How does a small protein grip a site that combines an open strand edge, a greasy sheet face and a rim of charges? The edge offers backbone hydrogen bonds, the face offers nonpolar surface to bury, and the rim offers salt bridges. This is the problem posed by cobalt-precorrin 5A hydrolase.

The target sequence, which may be a single domain of the enzyme: MARVRCITEMGMGVDVHGKDATKAAKRAVSDAIRHSSLGFFRMLGKTAKDMFVDVTIAVPDPSLVDTAAVAKELPYGTITVTAVKGGLEIPAETGGDSVVIANAAVIVSLDDGR

The starting design, a 76-residue minibinder: GTRIKDAGLRARLKDDDVPEKLAAMNELAAIFVKLAEENKDAEVVRKKFFAIAKKKLGEIDPSVEVDVDVDIEPVN

Predicted complex (target, then binder):
């Protein structure tokens, strides 16, 4: 089996209540996929369920990301979500919430049809 | 000052170098925060951030498609 990369979508998402890295990650993925190229897949004769969707999430503390919850933002395909260090955390002033910024890379590929 | 209520950036690139793209996105996150600190008008921040994101990601992939949303508010 060989995978052919079809599209790469990048997204950035924000959680303004601090330390909810999963919410920020979900927003980054949602932003990344907002303009789907599903018409391209129809030209290839593949259904959406034949897609492989590889998601990389960059957040300040990757251990805080519930990758299974993030995967639910992607309704089709064989989905893999990996969290790595990146993004940005903006510390709160005393008594306030911090802000977490997550970045996402969403790579969609297909089996080459052989 | 100002407080970020929401922000979003979407970019489509043809290149598959994820670490380079994520590094650029991390730098853009820091730039966004600075713009939001310096400006009270969400539309000013959006326009400035869009231009910077387009230029920076365009250095990786000149055909990049970028879209930006910004929601900020003054802090009393």
């Amino acid at each position: 089996m060989a995978r052919v990369r079809c599209i790469t979508e990048m997204g950035m998402g924000v959680d303004v209540h601090g330390k909810d890295a999963t919410k920020a990650a979900k927003r980054a993925v949602s932003d990344a996929i907002r303009h789907s190229s599903l018409g391209f897949f129809r030209m290839l004769g593949k259904t959406a369920k034949d897609m492989f969707v590889d998601v990389t999430i960059a957040v300040p503390d990757p251990s805080l990301v519930d990758t299974a919850a993030v995967a639910k933002e992607l309704p089709y395909g064989t989905i893999t979500v990996t969290a790595v260090k990146g993004g940005l955390e903006i510390p709160a002033e005393t008594g306030g919430d911090s802000v977490v910024i997550a970045n996402a890379a969403v790579i969609v590929s297909l089996d080459d049809g052989r | 000052g100002t407080r970020i209520k929401d922000a979003g950036l979407r970019a489509r690139l043809k290149d598959d170098d994820v670490p380079e793209k994520l590094a650029a996105m991390n730098e853009l996150a820091a730039i966004f925060v600075k713009l939001a600190e310096e400006n009270k008008d969400a539309e000013v921040v959006r326009k400035k951030f869009f231009a910077i994101a387009k230029k920076k990601l365009g250095e990786i992939d000149p055909s990049v498609e970028v879209d930006v949303d910004v929601d900020i508010e003054p802090v009393n």

All structures and outcomes here are predicted by a model, and none is measured in an experiment.

The binder's first strand pairs with the backbone of target T8, M10 and M12, while its first helix lies across the sheet. Target residues are always marked as such, and all others belong to the binder. Each variant is built on and compared with the working design, the best so far.

## R12Y

R12, in the first strand, forms a salt bridge with target E9 and a hydrogen bond to the backbone of target H35. What happens with tyrosine here?

Result: Computed binding goes down, and R12 stays. Y12 rests against target I7, but both polar links disappear, as does the bridge from D67 to target R34. The ring's contact probably cannot repay the loss of arginine's.

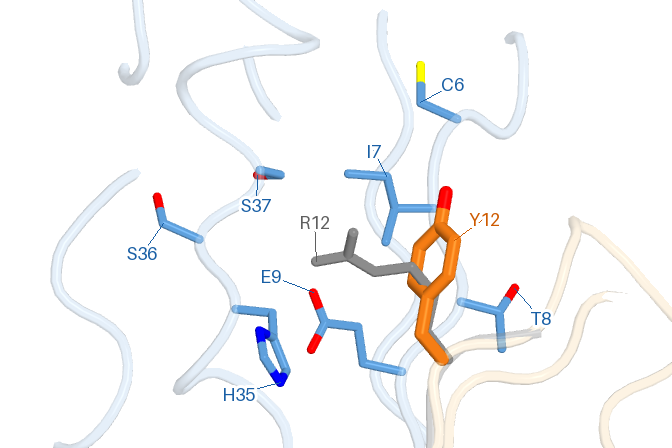
R12Y, with the old side chain gray, the new one orange and target residues, including I7, E9 and H35, blue. Only one of the repeated predictions is pictured each time, with dashes for its possible hydrogen bonds; some don't hold up in repeat predictions, and the text doesn't count them.

## A7L

A7, also in the first strand, only grazes target M12, G13, V14, R27 and D31. How does the larger leucine fare?

Result: The variant is far more likely to bind, by the model, and becomes the working design. L7 settles against target M12, V14 and I101, apparently covering a nonpolar patch that alanine can hardly reach. The bridge from D67 to target R34 is lost here too, which suggests it is dispensable.

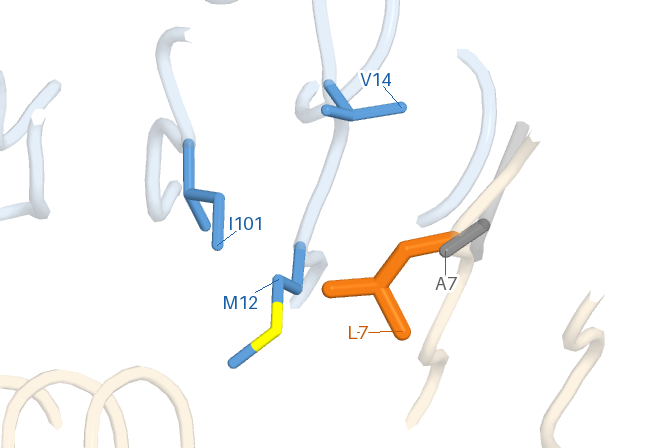
A7L beside target M12, V14 and I101.

## N39T

N39 lies in a loop and makes no lasting contact with the target. Does threonine make a difference?

Result: Computed binding is about the same, so N39 is kept. T39 finds no partner either, which likely explains the indifference.

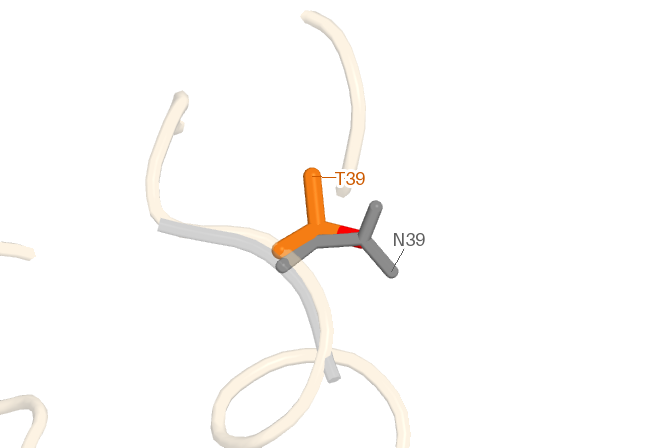
N39T, with no target residue near enough to draw.

## L9I

L9, in the first strand, hydrogen-bonds backbone to backbone with target M12. What does its isomer isoleucine do?

Result: By the model, binding becomes less likely, and L9 remains. I9 keeps the hydrogen bond and leans on target M12, and T2 gains contact with target V99. However, L7, K21 and V33 lose touch with target V14, T8 and L88, respectively. Branching closer to the backbone may disturb the surrounding fit.

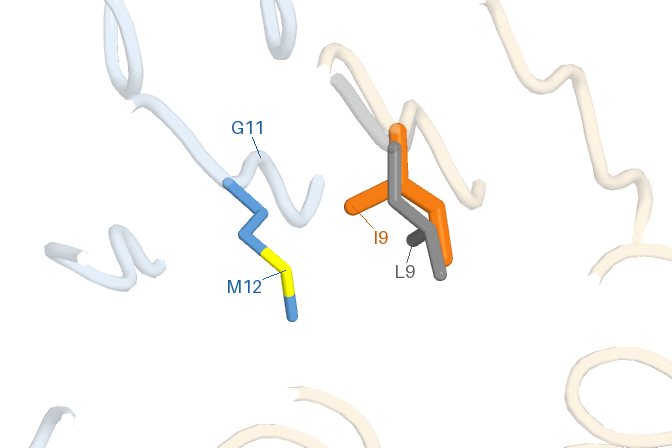
L9I next to target G11 and M12.

## D15T

D15, in the loop after the first strand, just brushes target T8. What follows if threonine replaces it?

Result: Computed binding falls sharply, and the mutation is dropped. The model cannot place this variant on the target reliably. So faint a contact does not explain that, though aspartate may help shape the turn into the helix.

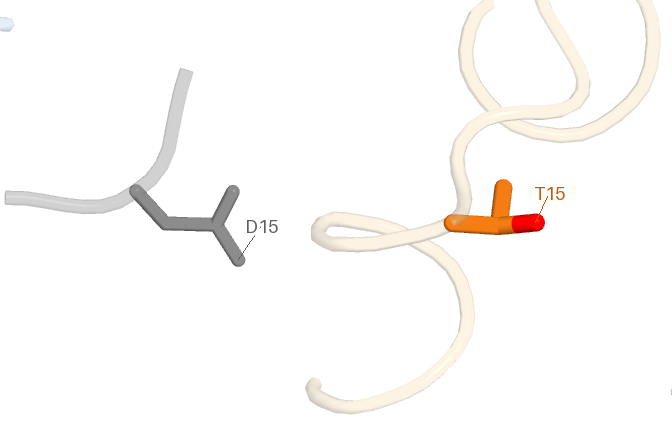
D15T laid onto the earlier design's pose, with no target residue close enough to show.

## R12Y alongside L7

In the working design, R12 lies against target E9 and forms a salt bridge with it. How does tyrosine fare now that L7 is present?

Result: This variant is less likely to bind, by the model, so R12 stays. Y12 touches target E9 without pairing charges, D16 loses its bridge to target R5, and V18 leaves target A105. A decline in both backgrounds suggests that arginine's charge matters.

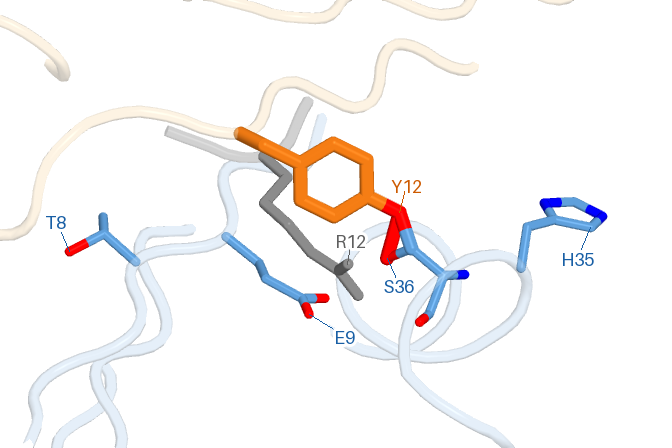
R12Y near target T8, E9, H35 and S36.

## K21L

K21, in the first helix, rests against target T8 and M10. What comes of exchanging lysine for leucine?

Result: Computed binding goes up, and K21L joins A7L in the working design. L21 touches target M10, while L13, V18 and L22 gain contact with target T8, T56 and A58, respectively. A compact, uncharged side chain probably suits the methionine and lets the helix sit more snugly.

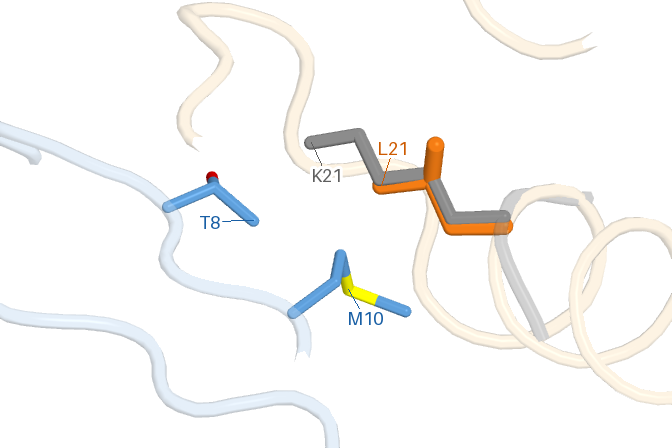
K21L with target T8 and M10.

## K40G

The loop residue K40 has no consistent partner on the target. Does flexible glycine change anything?

Result: The model finds binding about as likely as before, and K40 is retained. G40 also stays clear of the target, so this side chain seems to matter little to the interface.

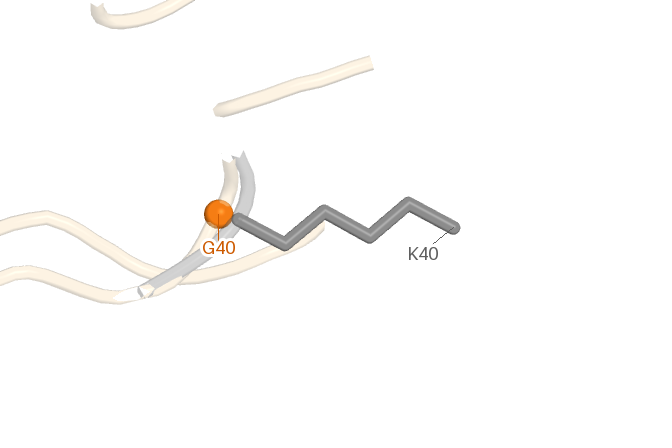
K40G, with no target residue within drawing range.

## G1T

G1 starts the chain and makes no regular contact with the target. What does adding threonine's side chain do?

Result: Computed binding holds roughly level, and G1 stays. T1 finds no stable contact. Its neighbor T2 now meets target V99, apparently to little effect.

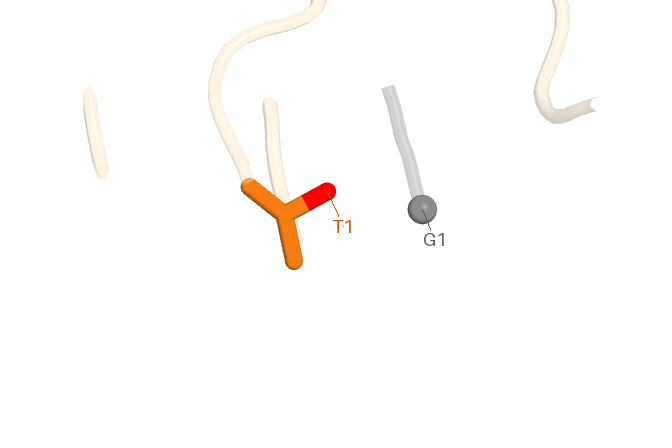
G1T, with the old binder laid onto the new pose and no target residue near enough to draw.

## R10E

R10, in the first strand, lies against target D31 and H35, close to the like charge of target R34. What happens when its charge is reversed?

Result: Binding is far less likely, by the model, and R10 is kept. E10 holds no lasting contact, and the binder shifts. D6 loses its bridge to target R27 and L7 leaves target M12 and V14, while new contacts form, including a bridge from D17 to target R5. Repulsion from target D31 may outweigh any attraction to target R34.

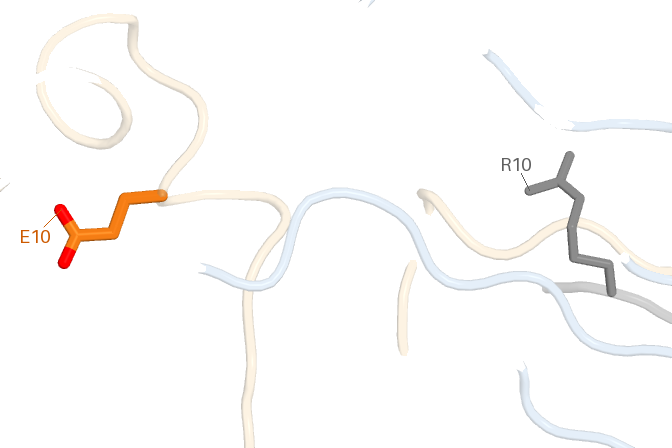
R10E, with the old binder superimposed on the new pose and no target residue in range.

## D69P

D69, in the second strand, forms a salt bridge with target R34. How does proline behave here?

Result: Computed binding drops steeply, so D69 remains. No dependable bound arrangement emerges. Proline removes both the charge and a backbone hydrogen-bond donor, so the lost bridge, a distorted strand or both could be responsible.

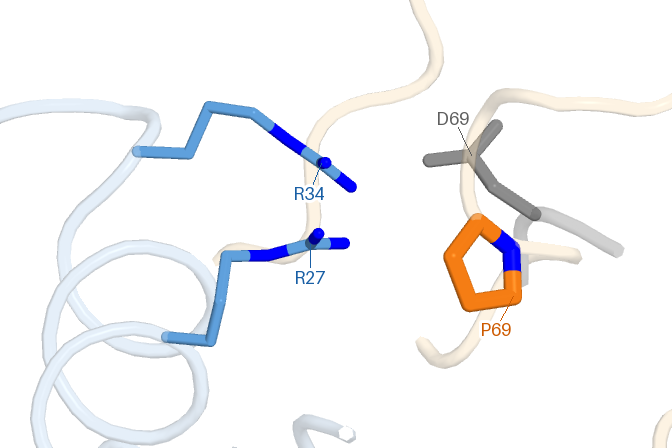
D69P laid onto the earlier design's pose, near target R27 and R34.

## K14F

The loop residue K14 makes a backbone hydrogen bond with target R5. What does an aromatic ring do in its place?

Result: There is little change in computed binding, and K14 stays. F14 lies against target I7 and the hydrogen bond is gone, possibly an even trade.

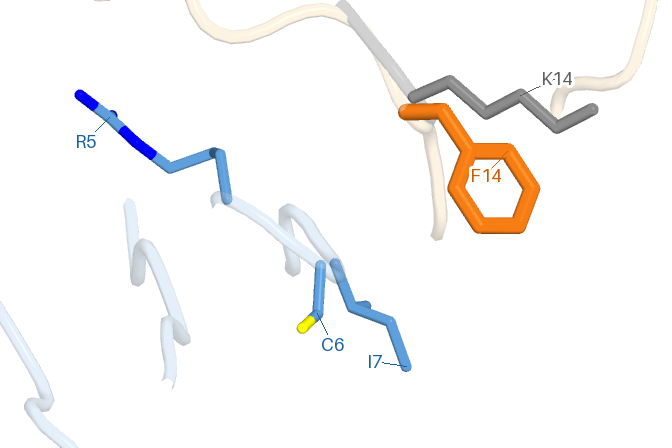
K14F beside target R5, C6 and I7.

## L21Y

L21 sits on target M10. How does the larger tyrosine compare?

Result: The model rates this variant less likely to bind, and L21 is retained. Y21 still touches target M10, but D15 loses its backbone hydrogen bond with target T8, D16 its bridge to target R5, and V18 its contact with target T56. Since leucine outperforms both lysine and tyrosine, the position seems to suit a nonpolar side chain of moderate size.

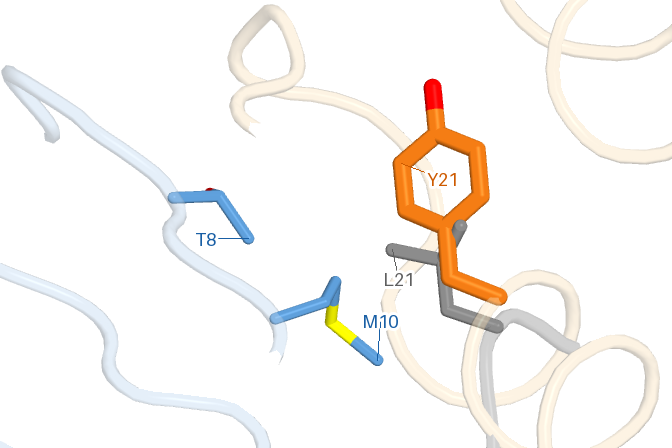
L21Y with target T8 and M10.

## G8Y

G8, in the first strand, only skims target M12, R27 and D31. What happens when it gains a large side chain?

Result: Computed binding is essentially unchanged, so G8 is kept. Y8 reaches target D31 and R34, but covering these charged residues may be worth less than covering a nonpolar patch.

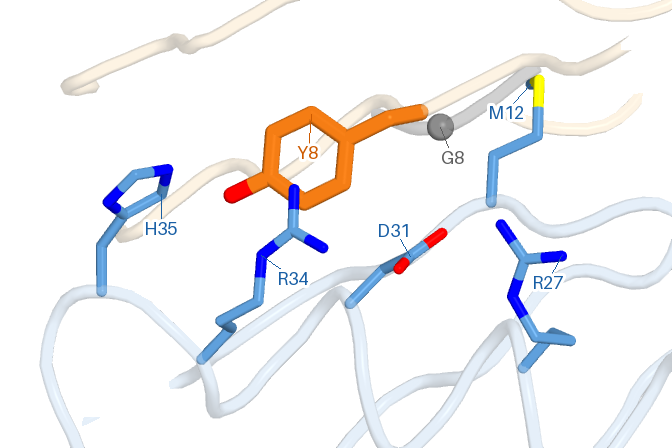
G8Y among target M12, R27, D31, R34 and H35.

## L9P

L9 pairs its backbone with that of target M12. What is the effect of proline?

Result: Computed binding goes down a long way, and the mutation is set aside. P9 has no stable contact and the binder moves, separating D6 from target R27 and L7 from target M12 and V14. D17 and D61 now bridge to target R5. Proline lacks an amide hydrogen, which probably breaks the strand pairing.

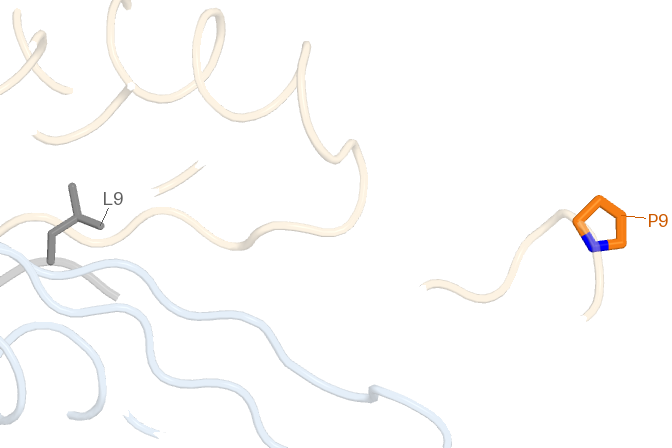
L9P, with the old binder overlaid on the new pose and no target residue close enough to show.

## L9R

Arginine can, in principle, make the same backbone bond that L9 makes with target M12. How does it fare?

Result: By the model, the variant is much less likely to bind, and L9 stays. R9 makes no lasting contact and the binder shifts: D6 parts from target R27, and L7 trades target M12 and V14 for target F40. A charge is probably unwelcome beside the nonpolar face. Together with isoleucine and proline, this suggests that shape, backbone and polarity all count here.

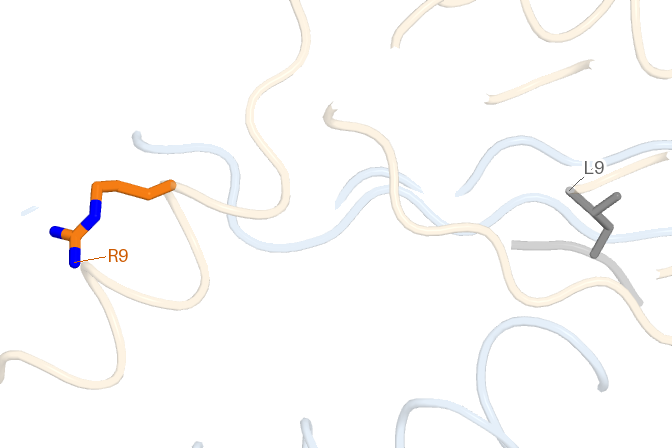
L9R, with the old binder laid onto the new pose and no target residue within drawing range.

## What this target wants

The best design carries A7L and K21L and is far more likely to bind than the starting design, by the model.

Its sequence: GTRIKDLGLRARLKDDDVPELLAAMNELAAIFVKLAEENKDAEVVRKKFFAIAKKKLGEIDPSVEVDVDVDIEPVN

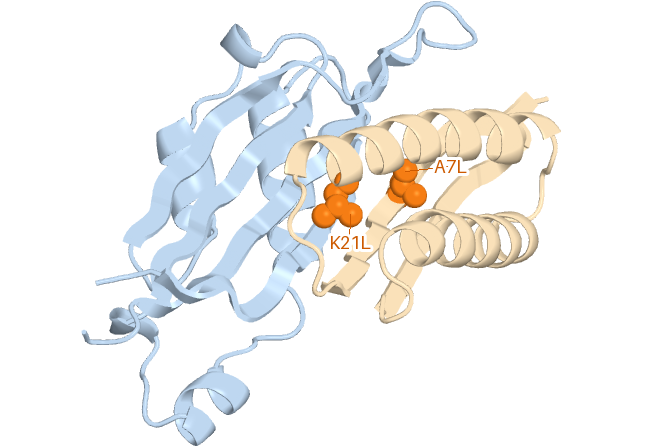
The final complex, with the target pale blue, the binder pale orange and the side chains changed by A7L and K21L as orange spheres.

The predictions favor a binder that extends the target's sheet, with L9, A11 and L13 pairing with the backbone of target M12, M10 and T8. They also favor aliphatic side chains over the nonpolar face: leucine at 7 against target M12 and V14, leucine at 21 against target M10, and leucine kept at 9. The helix adds packing through V18, L22, M25, A29 and V33, and hydrogen bonds through N26, though no variant tests these.

Around the rim, the predictions favor keeping R10 by target D31, R12 by target E9, D69 by target R34, and aspartate at 15. D6 and D16 supply further modelled bridges to target R27 and R5.

They argue against proline at strand positions 9 and 69, isoleucine or arginine at 9, a reversed charge at 10, threonine at 15, and tyrosine at 12 or 21. Mutations away from the interface, and aromatic rings at 8 or 14, leave computed binding about where it is.